The starting design is a 63-residue helical minibinder that lays its first two helices against the target, tRNA (guanosine(18)-2'-O)-methyltransferase from Pseudomonadota.

Target sequence: MNTFPLCYLAVDFRTPSNVGALFRLADALGIEKIYLTGTSITPPNPKLKRLSRSTEQSVPFDYRESAVGTAADLREQGYRLICLEIGVDSIELDALEIRPSEKICLILGSEREGVPIELLEMADVVAHIPMRGINASMNVVTACAIASYEITRQLQGV

Starting binder: DLEELERILEPLFEFFMRGPESEQERFYRYLKRRAKRAKDPEVRKLLEKIARETEEEMKKRSQ

Predicted starting complex, target first:
């Protein structure tokens, strides 16, 4: 099965439903790998197996204690680091430009703490999804799905 | 190539349709936004089609 050169780096994903949804999303889109870092819940886990609809068996993943170390290793492997977060220097997702030759690591923070400052500072891009109205928050996997659409379509040149 | 875009959009549509209505609405609004900004008329039509299908599924579930 062909995959996009796109991986997820999840920081402190402590909610089983979010980890399960992340696996389901990665399976559906053909995401190359998930890195669960820090205090993230990881397989094997019976609750997670149910919530992911067993996609943790087909989606490559790894657990890494250090999110910063993992991001640094991926950069050395040629991955462009993109953080999905609202911040002072963040750009709108619509303005993100990706060439089909690139490899992407999408960095996702926990819902309560977001993306750690160290990762924001080392990222090549910090992007946010513009939202209308007062609601400034969006479920992290929903945001990931929308960002993944933009990234995968550009990796395909469409 | 619209075929490639559709292959990306279909799994996303299925993912959102299995999720809560509030997340479906965010997907719908995002598709409408992208459709308005699409330079290629065929891409615009595809995004509007998926947005309509998303809205139609949301209405069925509220019944």
């Amino acid at each position: 099965m062909n995959t996009f050169p796109l991986c997820y780096l999840a920081v402190d994903f402590r909610t089983p439903s979010n980890v399960g949804a992340l696996f389901r999303l990665a399976d559906a889109l053909g995401i190359e790998k998930i890195y669960l870092t820090g205090t993230s819940i990881t397989p094997p886990n019976p609750k997670l197996k149910r919530l992911s609809r067993s996609t943790e068996q087909s989606v490559p993943f790894d657990y890494r204690e250090s999110a910063v170390g993992t991001a640094a290793d991926l950069r050395e492997q040629g991955y462009r680091l993109i953080c999905l977060e609202i911040g002072v220097d963040s750009i709108e997702l619509d303005a993100l430009e990706i060439r089909p030759s690139e490899k992407i690591c999408l960095i996702l923070g926990s819902e309560r703490e977001g993306v750690p400052i160290e990762l924001l500072e080392m990222a090549d891009v910090v992007a946010h999804i513009p939202m209308r109205g007062i609601n400034a928050s969006m479920n992290v996997v929903t945001a990931c799905a929308i960002a993944s659409y933009e990234i995968t379509r550009q990796l395909q040149g469409v | 190539d619209l075929e490639e875009l559709e292959r990306i959009l279909e799994p996303l549509f299925e993912f959102f349709m299995r999720g809560p209505e509030s997340e479906q609405e965010r997907f719908y609004r995002y598709l409408k936004r992208r459709a308005k900004r699409a330079k290629d008329p065929e891409v615009r039509k595809l995004l509007e089609k998926i947005a309509r299908e998303t809205e139609e599924e949301m209405k069925k579930r509220s019944q």

Helix 1 presents L5, I8, L9, L12, F15 and F16 to a largely hydrophobic surface around the target's A145 and Y149. Helix 2 is more polar: E23, R26 and Y30 make hydrogen bonds, while R33, R34 and R37 pair with acidic target residues.

All structures and binding effects here come from prediction, with nothing measured in a laboratory. Each trial is compared with the baseline, the best design up to that point.

## Trial 1: L9F

Would L9F disrupt binding? Yes, predicted binding is weaker. L9, on helix 1, rests against the target's Y149, but the phenylalanine variant cannot be placed with confidence. A rigid ring may be too bulky here.

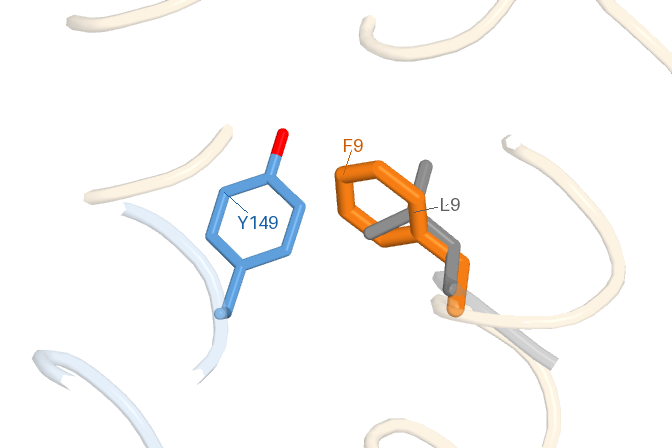
L9F beside the target's Y149, with the old side chain in gray, the new one in orange and target residues in blue. Only one of the repeated predictions is pictured each time, with dashes for its possible hydrogen bonds; the text goes by what most predictions agree on, which may be fewer bonds.

## Trial 2: R26M and Y30L

What's the verdict on R26M with Y30L? Unfavourable, with weaker predicted binding. On helix 2, R26 hydrogen-bonds to the backbone of target S137, and Y30 bonds to target E150 while lying against I146 and Y149. Neither new side chain can make those bonds, and the pose becomes uncertain. Either replacement could be responsible.

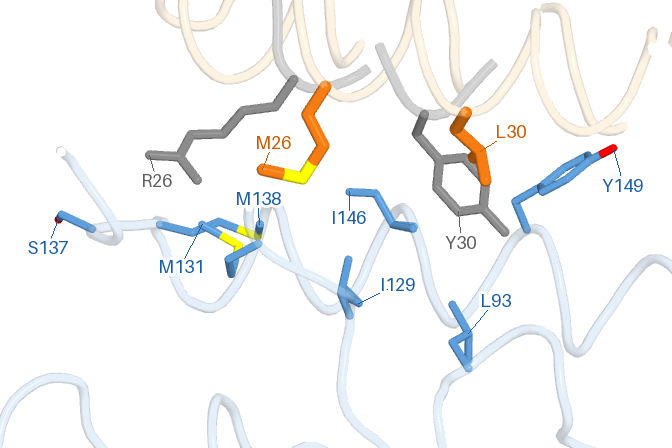
R26M and Y30L with target residues including S137, M138, I146 and Y149.

## Trial 3: L12I

If the baseline acquires L12I, which way does binding move? Probably nowhere. Isoleucine keeps this helix 1 position's contacts with target L29 and Y149 and loses A145, while the binder's F16 picks up target I146. A similarly sized hydrophobic group seems to serve, but L12 stays.

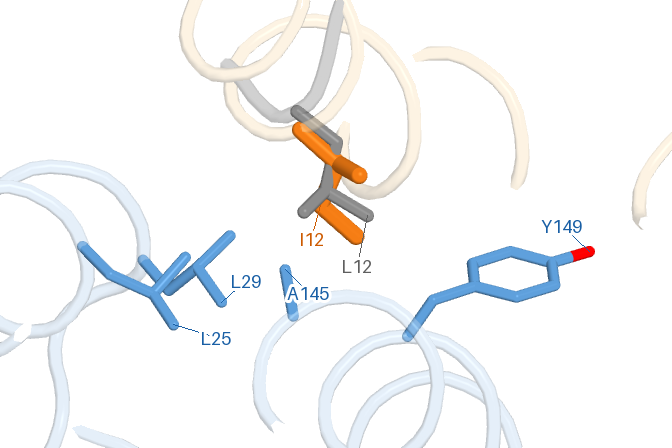
L12I among the target's L25, L29, A145 and Y149.

## Trial 4: R26H

Does R26H make the binder bind better? Yes, predicted binding rises sharply. Histidine keeps arginine's hydrogen bond to the target's S137 backbone and its contact with M138, and trades target M131 for T142. The binder's E23 also settles against target N139. A compact ring plausibly makes the same bond with less flexibility to give up. R26H joins the baseline.

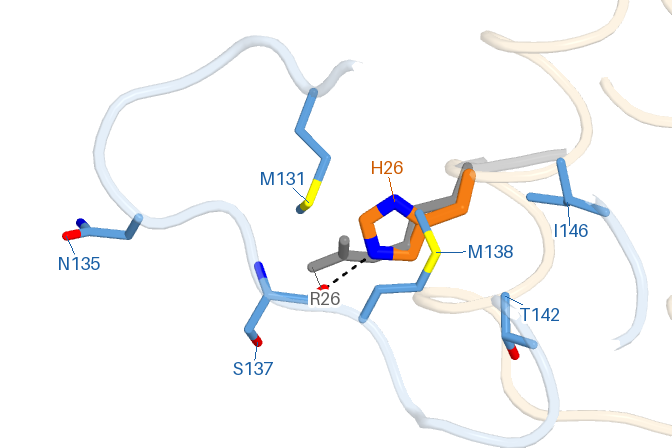
R26H with target residues including M131, S137, M138 and T142.

## Trial 5: D1S

Is D1S expected to keep, gain or lose binding? It is likely to lose some. Both residues only graze target V158 from the binder's N-terminus. Elsewhere, the binder's L5 loses target V158 and its P11 loses target L29, though the contacts at position 1 don't explain why.

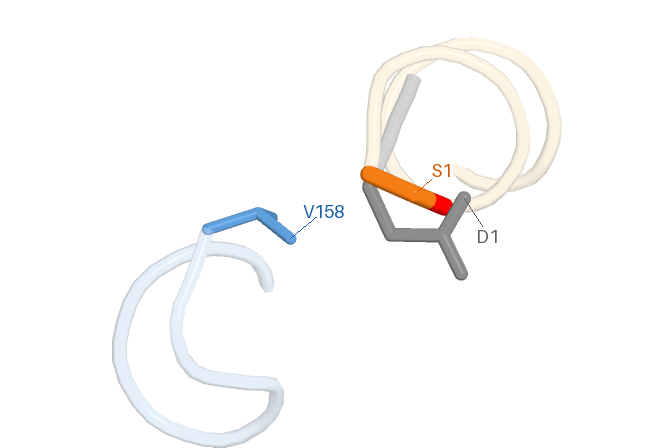
D1S near the target's V158.

## Trial 6: E23D and F27R

How do E23D and F27R together change affinity? They are predicted to lower it greatly. On helix 2, E23 hydrogen-bonds to target T142 and the backbone of N139, while F27 brushes target I146. The variant has no reliable pose. Aspartate may be too short for those bonds, or arginine may suit the hydrophobic surroundings poorly; the trial cannot separate them.

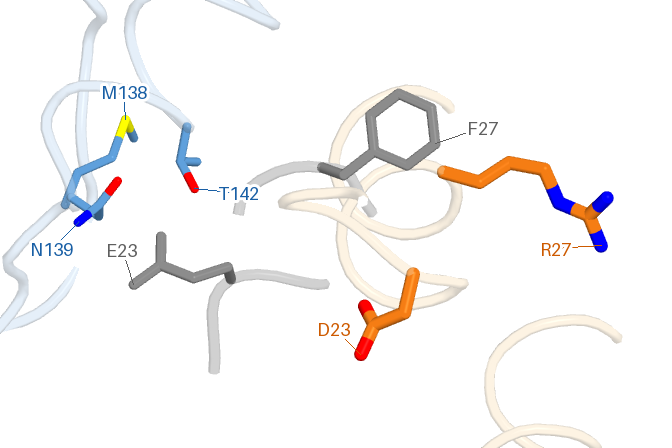
E23D and F27R laid onto the earlier design's pose, with the target's M138, N139 and T142.

## Trial 7: L5F

Would L5F disrupt binding? Yes, severely, according to the prediction. L5, early in helix 1, nestles against target Y149, R153 and V158. With phenylalanine, no convincing complex emerges, suggesting that the space fits leucine but not a larger ring.

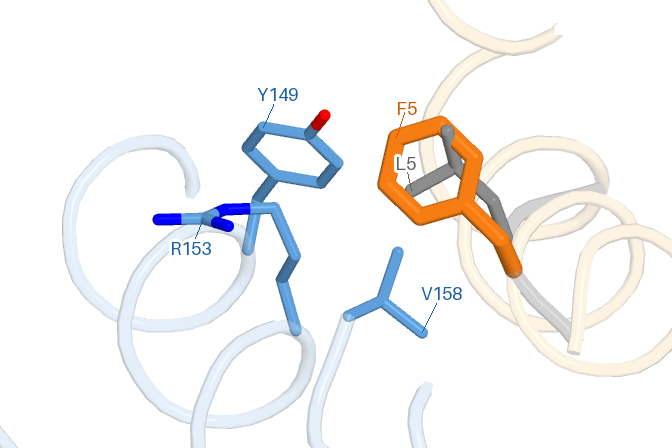
L5F with the target's Y149, R153 and V158.

## Trial 8: R34L

What's the verdict on R34L? Unfavourable: computed binding drops. R34, on helix 2, forms salt bridges with target D94 and E150, although it also sits near the positive target R153. Leucine gives up the bridges for contact with target Y149, and the binder's Y30 shifts from target L93 and Y149 toward I129 and M131. The charge pairing appears to be worth more than the new packing.

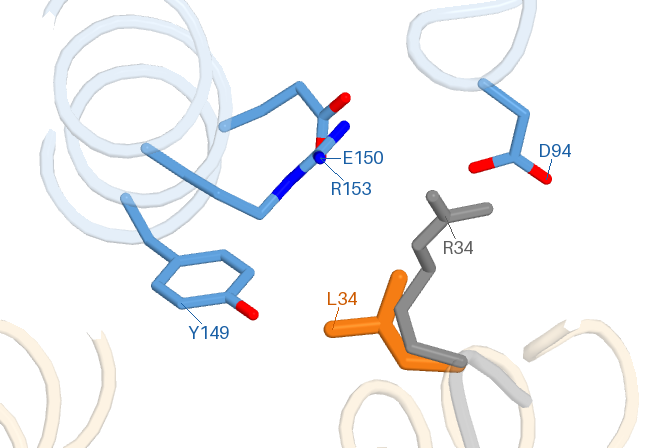
R34L with the target's D94, Y149, E150 and R153.

## Trial 9: R33A

With R33A added, which way does binding move? Most likely it stays flat. Alanine gives up R33's salt bridges to target E92 and D94 and its contact with P130, and neighbouring R34 loses its bridge to target D94. These pairings may be exposed enough that water readily substitutes for them. The baseline keeps R33.

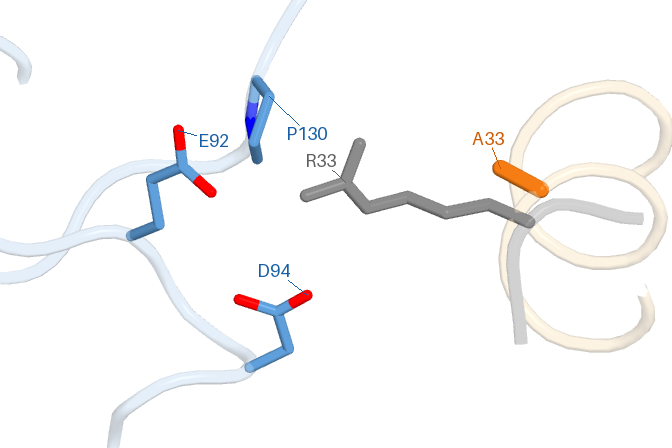
R33A with the target's E92, D94 and P130.

## Trial 10: L47F

Does L47F improve binding? No, the variant is modelled to bind worse. From helix 3, leucine only just reaches target Y149, whereas phenylalanine presses against it. Meanwhile the binder's I8 loses target F4 and T152, and its H26 loses target T142. The ring may gain its contact by nudging the other helices out of place.

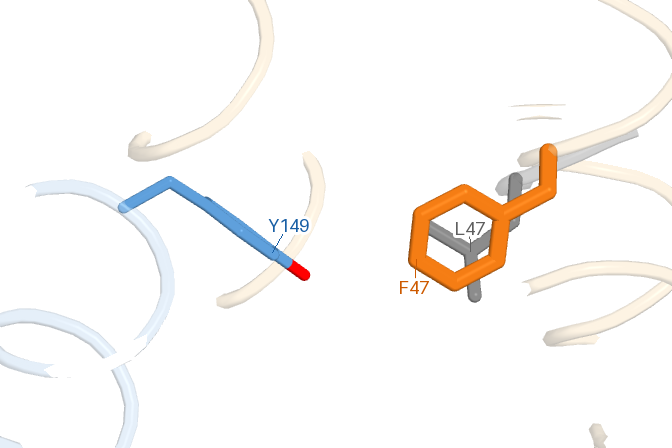
L47F beside the target's Y149.

## Trial 11: I8K

Should I8K keep, gain or lose binding? It is expected to lose a great deal. I8, on helix 1, is surrounded by target F4, Y149, T152, R153 and Q156, and the lysine variant finds no dependable fit. Burying a positive charge here, next to target R153, is probably costly.

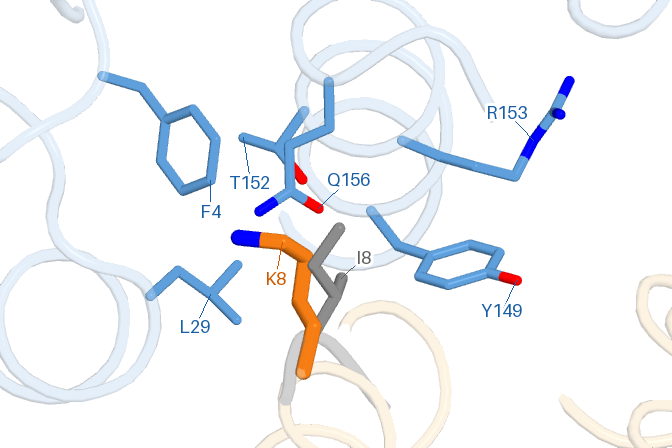
I8K with target residues including F4, Y149, T152, R153 and Q156.

## Trial 12: G19E and Q24R

How do G19E and Q24R change affinity? They probably raise it. G19, in the loop between the first two helices, has no lasting target contact, but glutamate there forms a salt bridge with the target's R24. The binder's own position 24, on helix 2, makes no stable contact before or after. The bridge is a plausible cause, though neither replacement is tested alone. Both join the baseline.

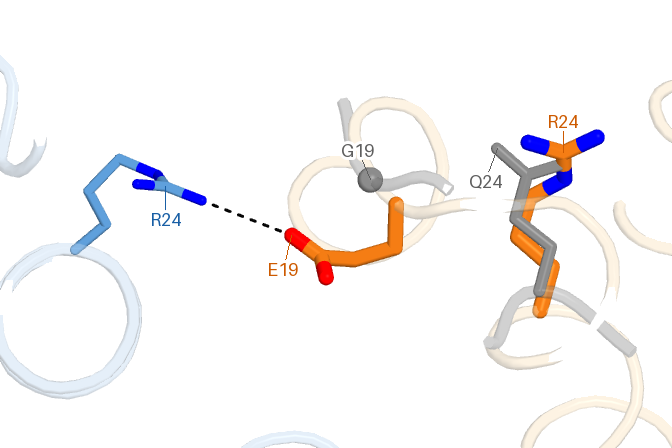
G19E and Q24R with the target's R24.

## Trial 13: P11R

Would P11R disrupt binding? No, predicted binding looks undisturbed. Arginine keeps this helix 1 position's contact with target A28 and adds target M1. The binder's E4 gains target Q156, while its L5 and I8 lose some packing. The changes may cancel out, and P11 stays.

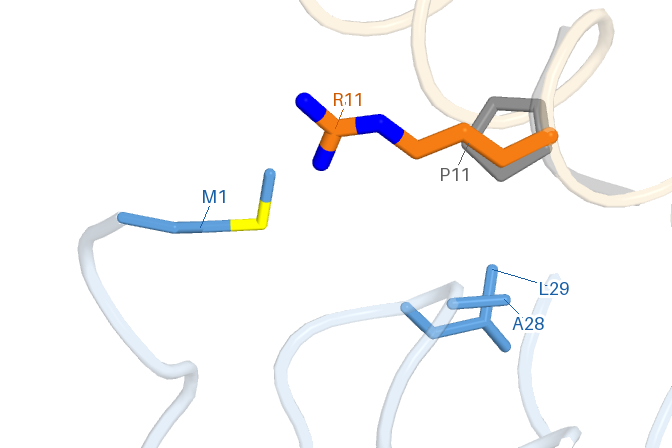
P11R with the target's M1, A28 and L29.

## Trial 14: F15S and E23Q

What's the verdict on F15S with E23Q? Very unfavourable, with far weaker predicted binding and an unresolved pose. F15, on helix 1, covers target A21, L25 and A145, which a small polar serine is unlikely to do. Glutamine keeps E23's length but removes its charge, possibly weakening the bonds to target N139 and T142. The loss cannot be pinned on either alone.

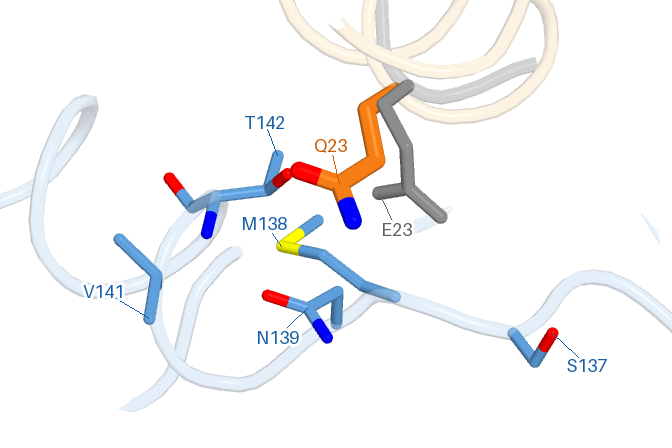
E23Q laid onto the earlier design's pose, with target residues including N139 and T142.

## Trial 15: L9K

If the baseline takes on L9K, where does binding go? It probably holds level. Lysine only skims target Y149, but the binder's F27 now lies against that tyrosine and its R37 bridges to target E92, alongside some lost contacts elsewhere. A flexible chain can perhaps swing toward solvent where the ring in L9F cannot. L9 is retained.

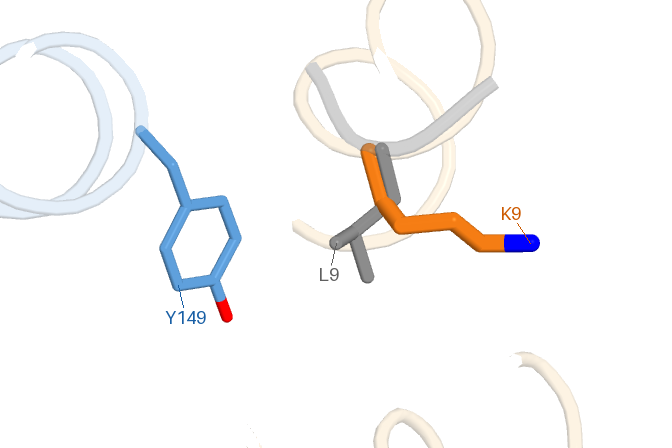
L9K beside the target's Y149.

## Trial 16: I8N and E19D

Do I8N and E19D improve binding? No, predicted binding falls steeply, and the binder's placement is unclear. Asparagine puts a polar group in I8's snug site by target F4 and Y149, while aspartate shortens the side chain that reaches target R24. I8K makes position 8 a suspect, but both replacements may contribute.

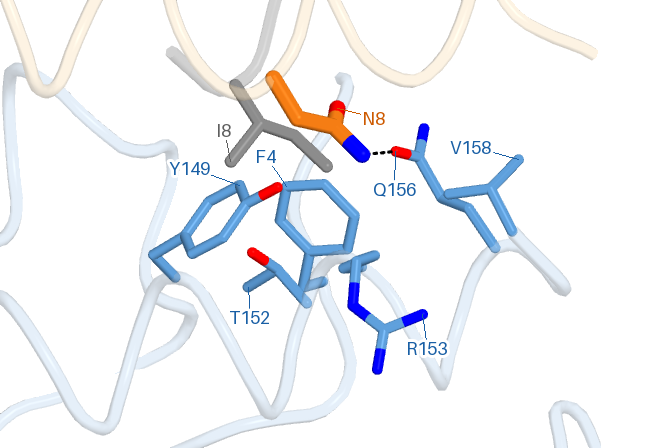
I8N with target residues including F4, Y149, T152 and R153.

## What the target wants

The best design carries R26H, G19E and Q24R. It has a confidently modelled interface and is predicted to bind far better than the start.

Final binder: DLEELERILEPLFEFFMREPESEREHFYRYLKRRAKRAKDPEVRKLLEKIARETEEEMKKRSQ

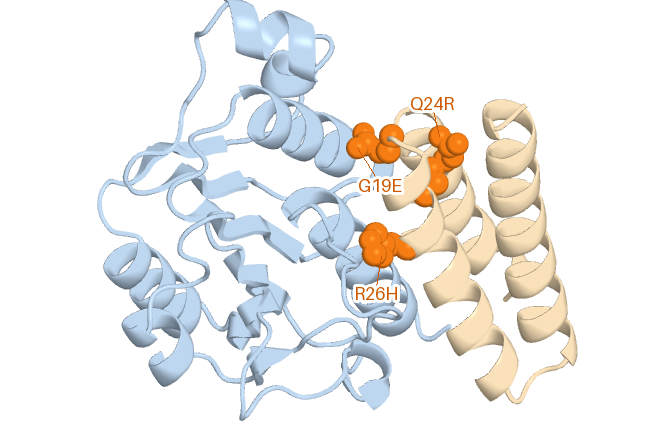
The whole final complex, with the target in pale blue, the binder in pale orange and side chains that differ from the start as orange spheres.

The predictions favor a close-fitting hydrophobic face on helix 1: leucine at 5, isoleucine at 8, and leucine or isoleucine at 12, around the target's Y149. The binder's F15 and F16 extend that face over target A145, although neither is tested alone.

On helix 2, they favor histidine at 26, bonding to the target's S137 backbone, and arginine at 34, near target D94 and E150. The hydrogen-bonding E23 and Y30 look worth keeping, and E19 with R24 on the binder looks worth adding, with the caveat that all this evidence comes from paired replacements.

Binder positions 9, 11 and 33 tolerate lysine, arginine and alanine respectively. The predictions argue against serine at 1, a charged or probably any polar side chain at 8, and phenylalanine at 5, 9 or 47, where extra bulk seems to crowd the target's Y149.